Varying an antibody Fv against a phage cadherin domain-containing protein

The target is a cadherin domain-containing protein from unclassified Caudoviricetes, possibly a single domain of it: MSRLQTRPKIGLKFNLSKLGTKAVYSGAIIALSNSSVAESALVGATIGSLSVYGGRGTYVFTISEDLDDKFVISGSSLNLENTVDFETKTSHSVTIRASNGVDHFVERNFVIAVTDVVE

The starting design is an antibody Fv: VH: QVQLQQSGPRLVRPSQTLSLTCAISGDSISILGHKWSWIRQSPSRGLEWLGRTLLSDEQRNYYAVSVKSRITVNPDTSRNQFTLQLNSVTPEDTALYYCARDVRGFYSKPYFDYWGQGTLVTVSS VL: QSALTQPASVSGSPGQSITISCTGTSSDVGIIDPVSWYQQHPDKAPKVLLYDVSMRLSGVSSRFSGSKSGNTASLTISGLQAEDQADYHCSSHVYGSRYVFGGGTKLTVL

Numbering is sequential along each chain. Binder residues carry VH or VL, and all others are the target's. Every structure and change in binding here comes from prediction, not measurement.

The heavy chain faces an acidic target loop. VH R52 and VH R104 form salt bridges with D69, VH S56 and VH Y62 hydrogen bond to D68, and VH L32 rests on L67. Nearby, VH D57 pairs with K89 and VH E58 with K70. In CDR-L3, VL Y95 lies against V43, G44, V72 and E81, while VL H93, VL G96 and VL S97 hydrogen bond to E81. This design is the current lead until a candidate outranks it.

1. VL Y95R ranks far worse. The CDR-L3 tyrosine covers a mostly nonpolar patch at V43, G44 and V72, and with arginine the Fv cannot be placed reliably. A flexible, charged side chain is probably a poor substitute for the ring, even with acidic E81 nearby.

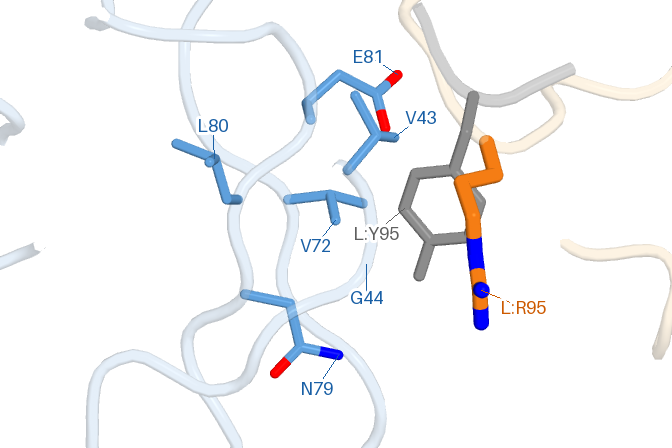
VL Y95R near V43, G44, V72 and E81, with the old side chain gray, the new one orange and target residues blue. Dashes in these pictures mark polar contacts in a single prediction; only those that persist from model to model count as bonds in the text.

2. VL V94K ranks about the same and is not kept. Valine and lysine both merely graze E81 from this CDR-L3 position, so the added charge gains no salt bridge. VL Y95 stops packing against E81, at no evident cost.

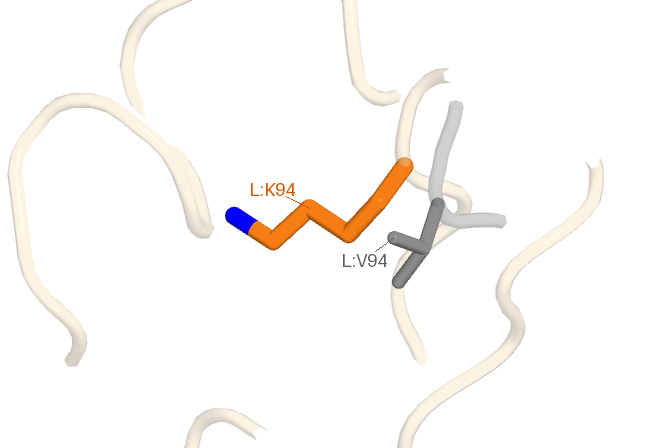
VL V94K, with no target residue close enough to draw.

3. VH S56W + VL Y95R is expected to hurt badly. It replaces a CDR-H2 serine that bonds to D68 and the tyrosine over V43 and V72, and no dependable pose emerges. VL Y95R does this alone, so the tryptophan's effect cannot be read.

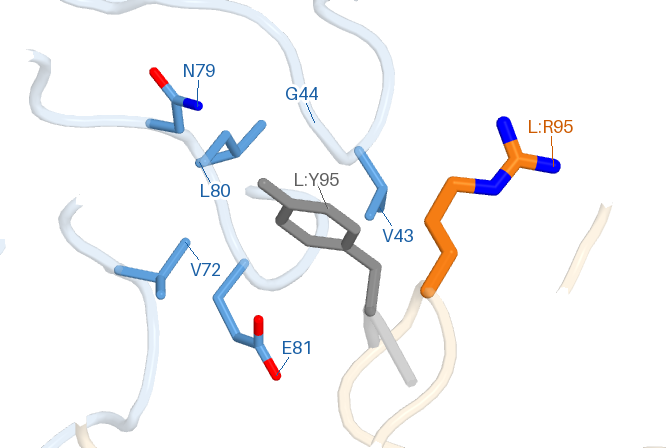
VL Y95R laid onto the current lead's pose, near V43, G44, V72 and E81.

4. VL G96D ranks much worse. This CDR-L3 glycine bonds backbone to backbone with E81, whereas the aspartate variant has no trustworthy pose. An acid beside E81 may be repelled, or the loop may need a very small residue here.

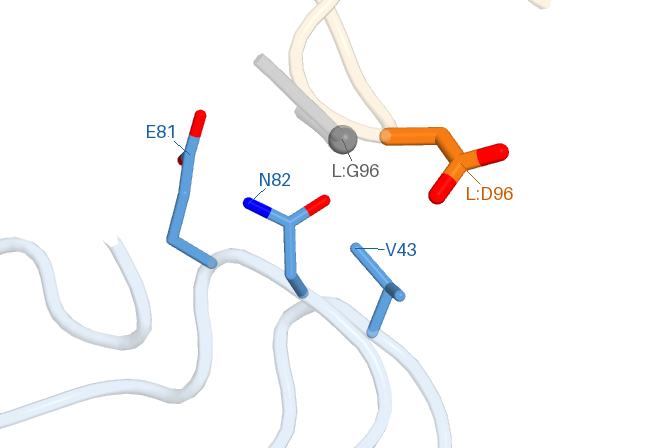
VL G96D laid onto the current lead's pose, near V43, E81 and N82.

5. VH K35R + VH P110Y ranks better and becomes the current lead. In CDR-H1, lysine hardly reaches D69, but arginine forms a salt bridge with it and bonds to the D66 backbone. The CDR-H3 tyrosine only brushes V72. The pose shifts, breaking the bridge from VH E58 to K70. Arginine's several hydrogen bond donors plausibly suit the acidic loop, though neither mutation is tested alone.

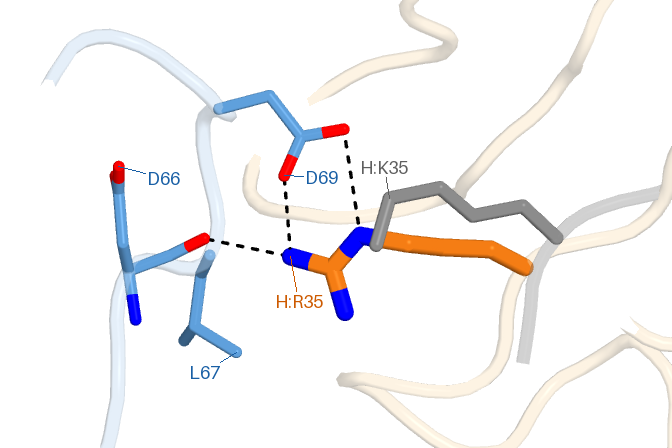
VH K35R beside D66, L67 and D69.

6. VH R104I + VL V94K ranks far worse. In the current lead, the CDR-H3 arginine bridges to D66 and D69 and bonds to the F71 backbone. Isoleucine can do none of this, and the pose becomes uncertain. Since VL V94K was neutral earlier, losing the arginine is the likely cause.

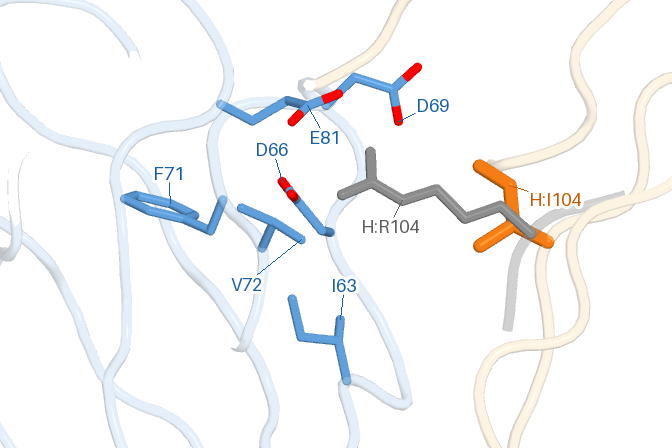
VH R104I laid onto the current lead's pose, near D66, D69, F71 and E81.

7. VH R60I is expected to help and is carried forward. This CDR-H2 arginine forms a salt bridge with D68 but sits near the positive K70 and K89. Isoleucine still packs against D68, and VH D57 no longer lies close to that acid. Relieving like charges may be worth more than the bridge.

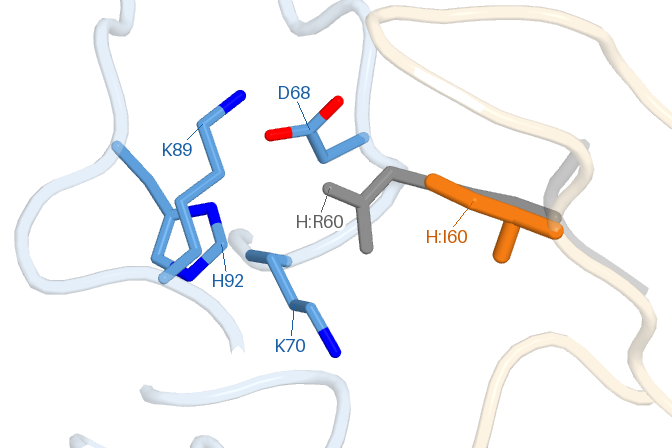
VH R60I among D68, K70, K89 and H92.

8. With VH I29S + VH L32S, the design ranks much worse. The CDR-H1 leucine rests on L67, a nonpolar contact that serine loses, while VH position 29 has no lasting contact either way. Links from VH S56 to D68 and VH D57 to K89 also go, so the two hydrophobic residues may help position neighboring loops.

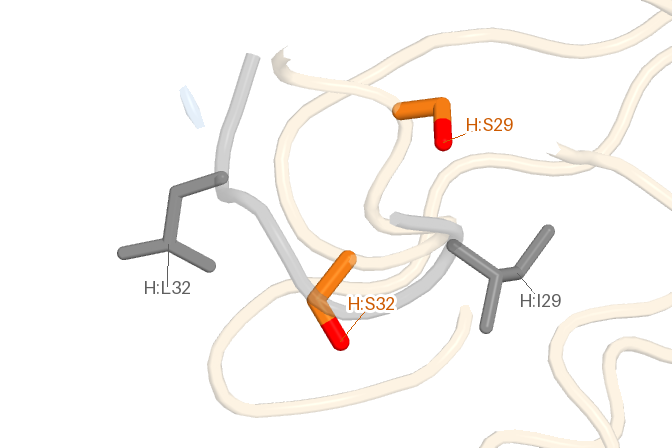
VH I29S + VH L32S, with the old binder laid onto the new pose and no target residue close enough to draw.

9. VH I60L + VL H93Y ranks worse. Leucine packs against D68 as isoleucine does, and the CDR-L3 tyrosine keeps histidine's hydrogen bond and packing with E81. The contacts do not explain the drop.

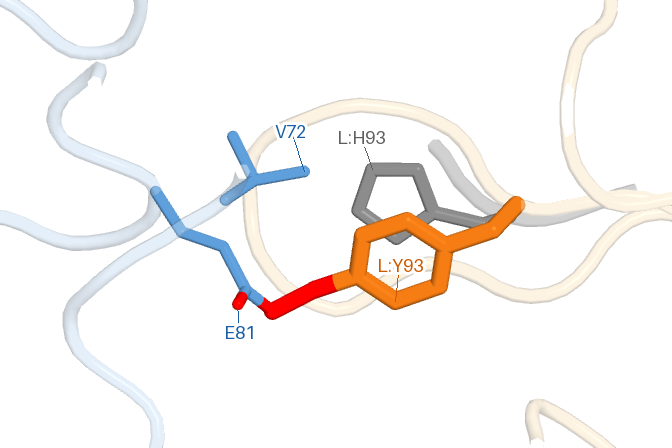
VL H93Y beside V72 and E81.

10. VL P34Y + VL R98T ranks better, and both join the current lead. Neither old residue holds a steady contact. The CDR-L1 tyrosine now reaches a target strand and bonds to the I73 backbone, while the CDR-L3 threonine only skims E81. VH R52 also regains its bridge to D69. The tyrosine's reach and hydroxyl offer a plausible reason, but the credit belongs to the pair.

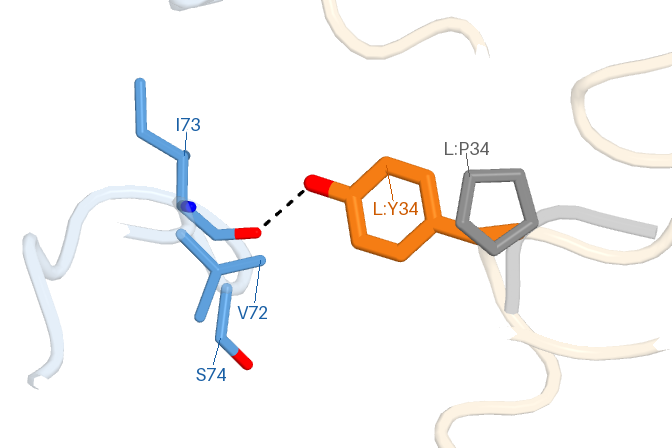
VL P34Y beside V72, I73 and S74.

11. VH I60R, a reversal, is expected to hurt. Arginine recovers its D68 salt bridge, but the pose shifts, VH R52 loses its bridge to D69 and VH S56 its bond to D68. VH D57 again approaches D68. As in candidate 7, arginine seems to cost the surrounding contacts more than it adds.

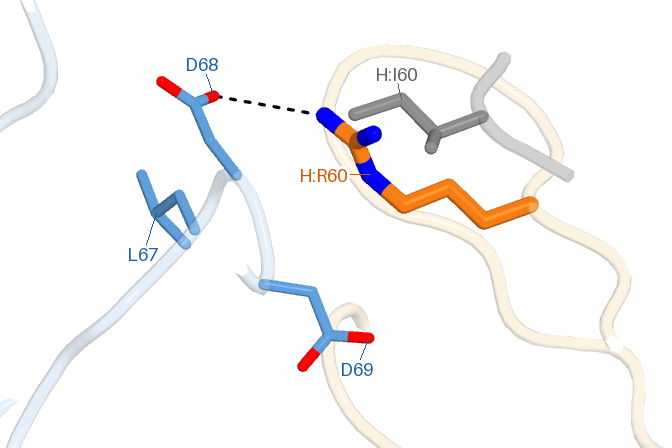
VH I60R beside L67, D68 and D69.

12. VH G105I + VH Y107R ranks worse. In CDR-H3, the tyrosine bonds backbone to backbone with I63 and lies against S64 and R97, while the glycine lightly touches I63 and S64. Afterward, arginine meets only T62 and isoleucine has no steady partner. Added bulk, or positive charge near R97, may displace the loop.

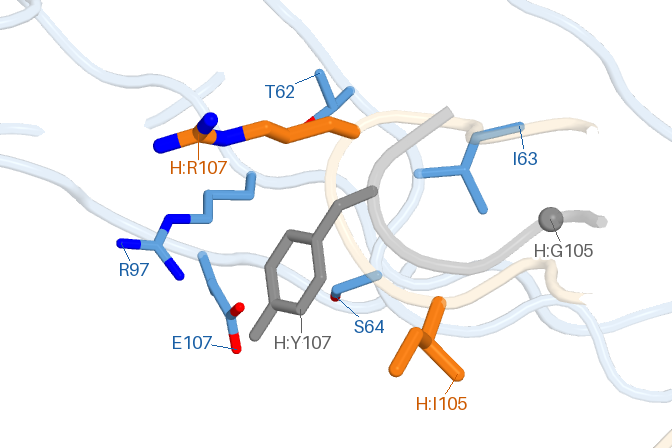
VH G105I + VH Y107R near T62, I63, S64 and R97.

13. VH S56G + VH I60L is expected to hurt a great deal. Glycine lacks the hydroxyl that bonds to D68 and only grazes L67, though leucine still packs against D68. The pose moves, breaking links from VH R35 to D66 and VH R52 to D69. The serine may anchor CDR-H2, but the leucine, also present in candidate 9, could share the blame.

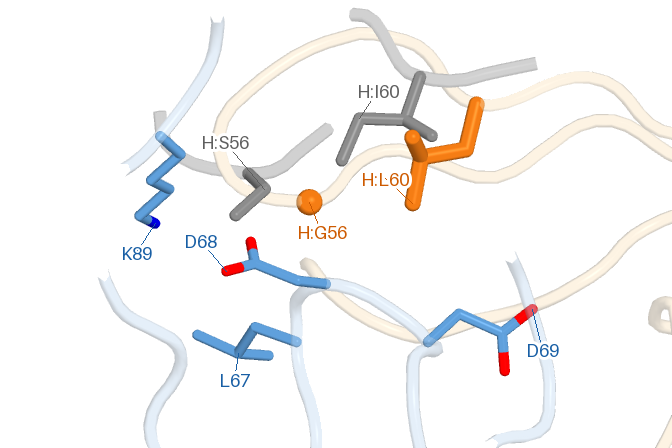
VH S56G + VH I60L near L67, D68, D69 and K89.

14. VL Y34W ranks worse. Tryptophan lies against V72 but gives up tyrosine's hydrogen bond to the I73 backbone, and VH Y107 loses its bond to I63. A well-placed hydroxyl appears to matter more here than a larger ring.

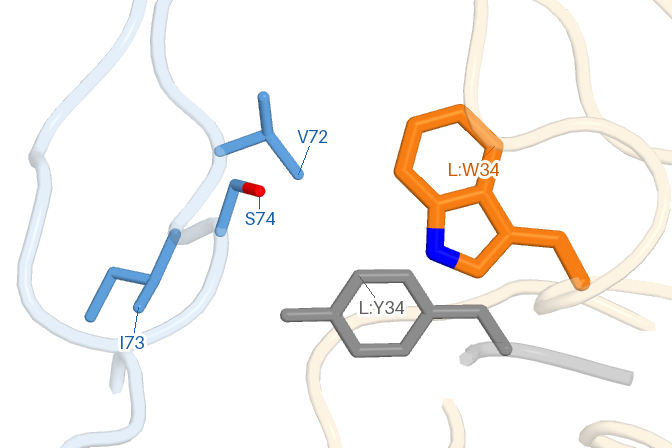
VL Y34W beside V72, I73 and S74.

15. VH I60Y + VL G96S is expected to hurt. Tyrosine extends the packing from D68 to K70 and H92, and serine preserves glycine's backbone bond with E81. VH D57 is again close to D68, a possible penalty, but the contacts give no clear verdict on either mutation.

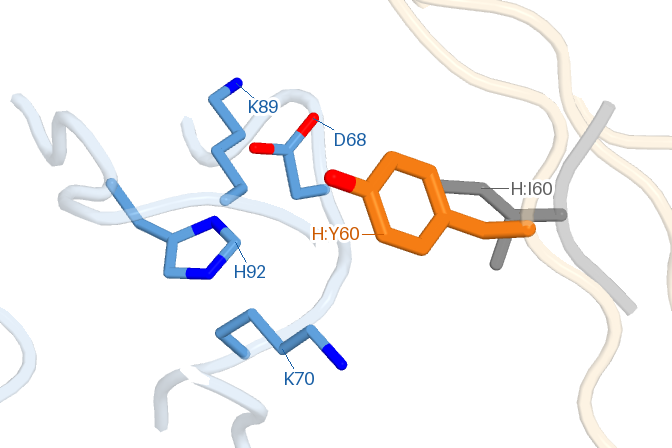
VH I60Y among D68, K70, K89 and H92.

16. VL S97N ranks worse. Asparagine keeps this CDR-L3 serine's bonds to E81 and N82 and adds others to E81 and the D69 backbone. However, VH Y62 loses its bond to the D68 backbone and VH Y107 its bond to I63. Fitting the larger side chain may disturb the heavy chain's contacts.

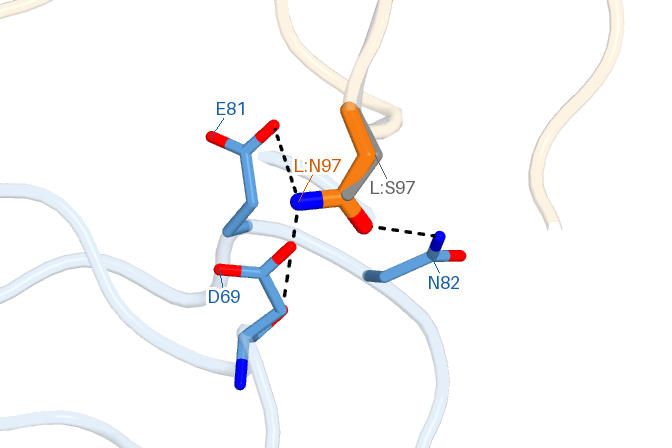
VL S97N beside D69, E81 and N82.

17. VH S56F + VH Y107W ranks far worse. Phenylalanine trades the D68 hydrogen bond for packing against L67 and D68, while tryptophan leaves I63, S64 and R97 for T62. The pose shifts, and the bridges from VH R52 to D69 and VH D57 to K89 break. Together, the larger rings probably do not fit the existing arrangement.

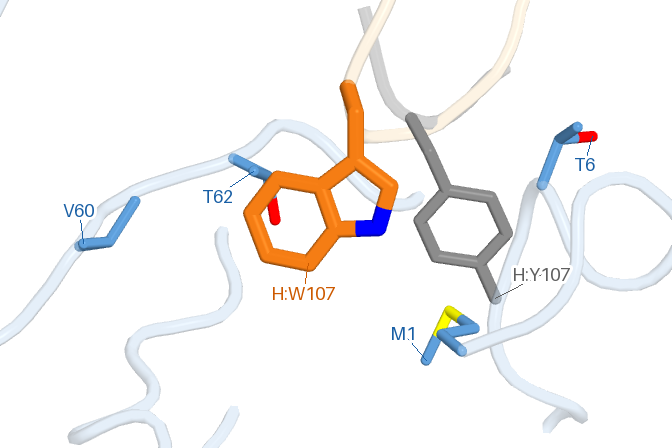
VH Y107W near M1, T6, V60 and T62, with the old binder laid onto the new pose.

The best design overall is candidate 10, which carries VH K35R + VH R60I + VH P110Y + VL P34Y + VL R98T. It ranks far better than the start, and its interface is predicted with moderate confidence.

Its sequence is: VH: QVQLQQSGPRLVRPSQTLSLTCAISGDSISILGHRWSWIRQSPSRGLEWLGRTLLSDEQINYYAVSVKSRITVNPDTSRNQFTLQLNSVTPEDTALYYCARDVRGFYSKYYFDYWGQGTLVTVSS VL: QSALTQPASVSGSPGQSITISCTGTSSDVGIIDYVSWYQQHPDKAPKVLLYDVSMRLSGVSSRFSGSKSGNTASLTISGLQAEDQADYHCSSHVYGSTYVFGGGTKLTVL

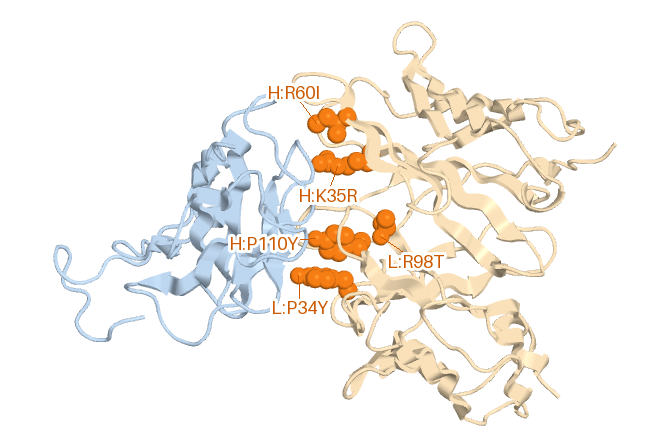
The final complex, with the target pale blue, the binder pale orange and side chains that differ from the start as orange spheres.

Against this target, the predictions favor arginines converging on D69 from VH 35, VH 52 and VH 104. Positive charge is not favored everywhere: at VH 60, between D68 and the target's lysines, isoleucine beats arginine in both directions of the swap. Around this loop, the preferred design keeps a nonpolar VH L32, a small hydroxyl at VH S56, framework VH Y62 over D69 and acidic VH D57 facing K89, though none is tested alone.

Along the strands, the predictions favor tyrosines: VL Y95 over V43, G44 and V72, VL Y34 reaching the I73 backbone and, on the evidence of paired mutations, VH Y107 beside I63 and S64. Next to E81 and N82, they favor the small VL G96 and VL S97.

They argue against arginine on the nonpolar patch, an acid at VL 96 and larger replacements at VL 34 or VL 97. A side chain that gains contacts of its own can still rank worse when hydrogen bonds elsewhere are lost.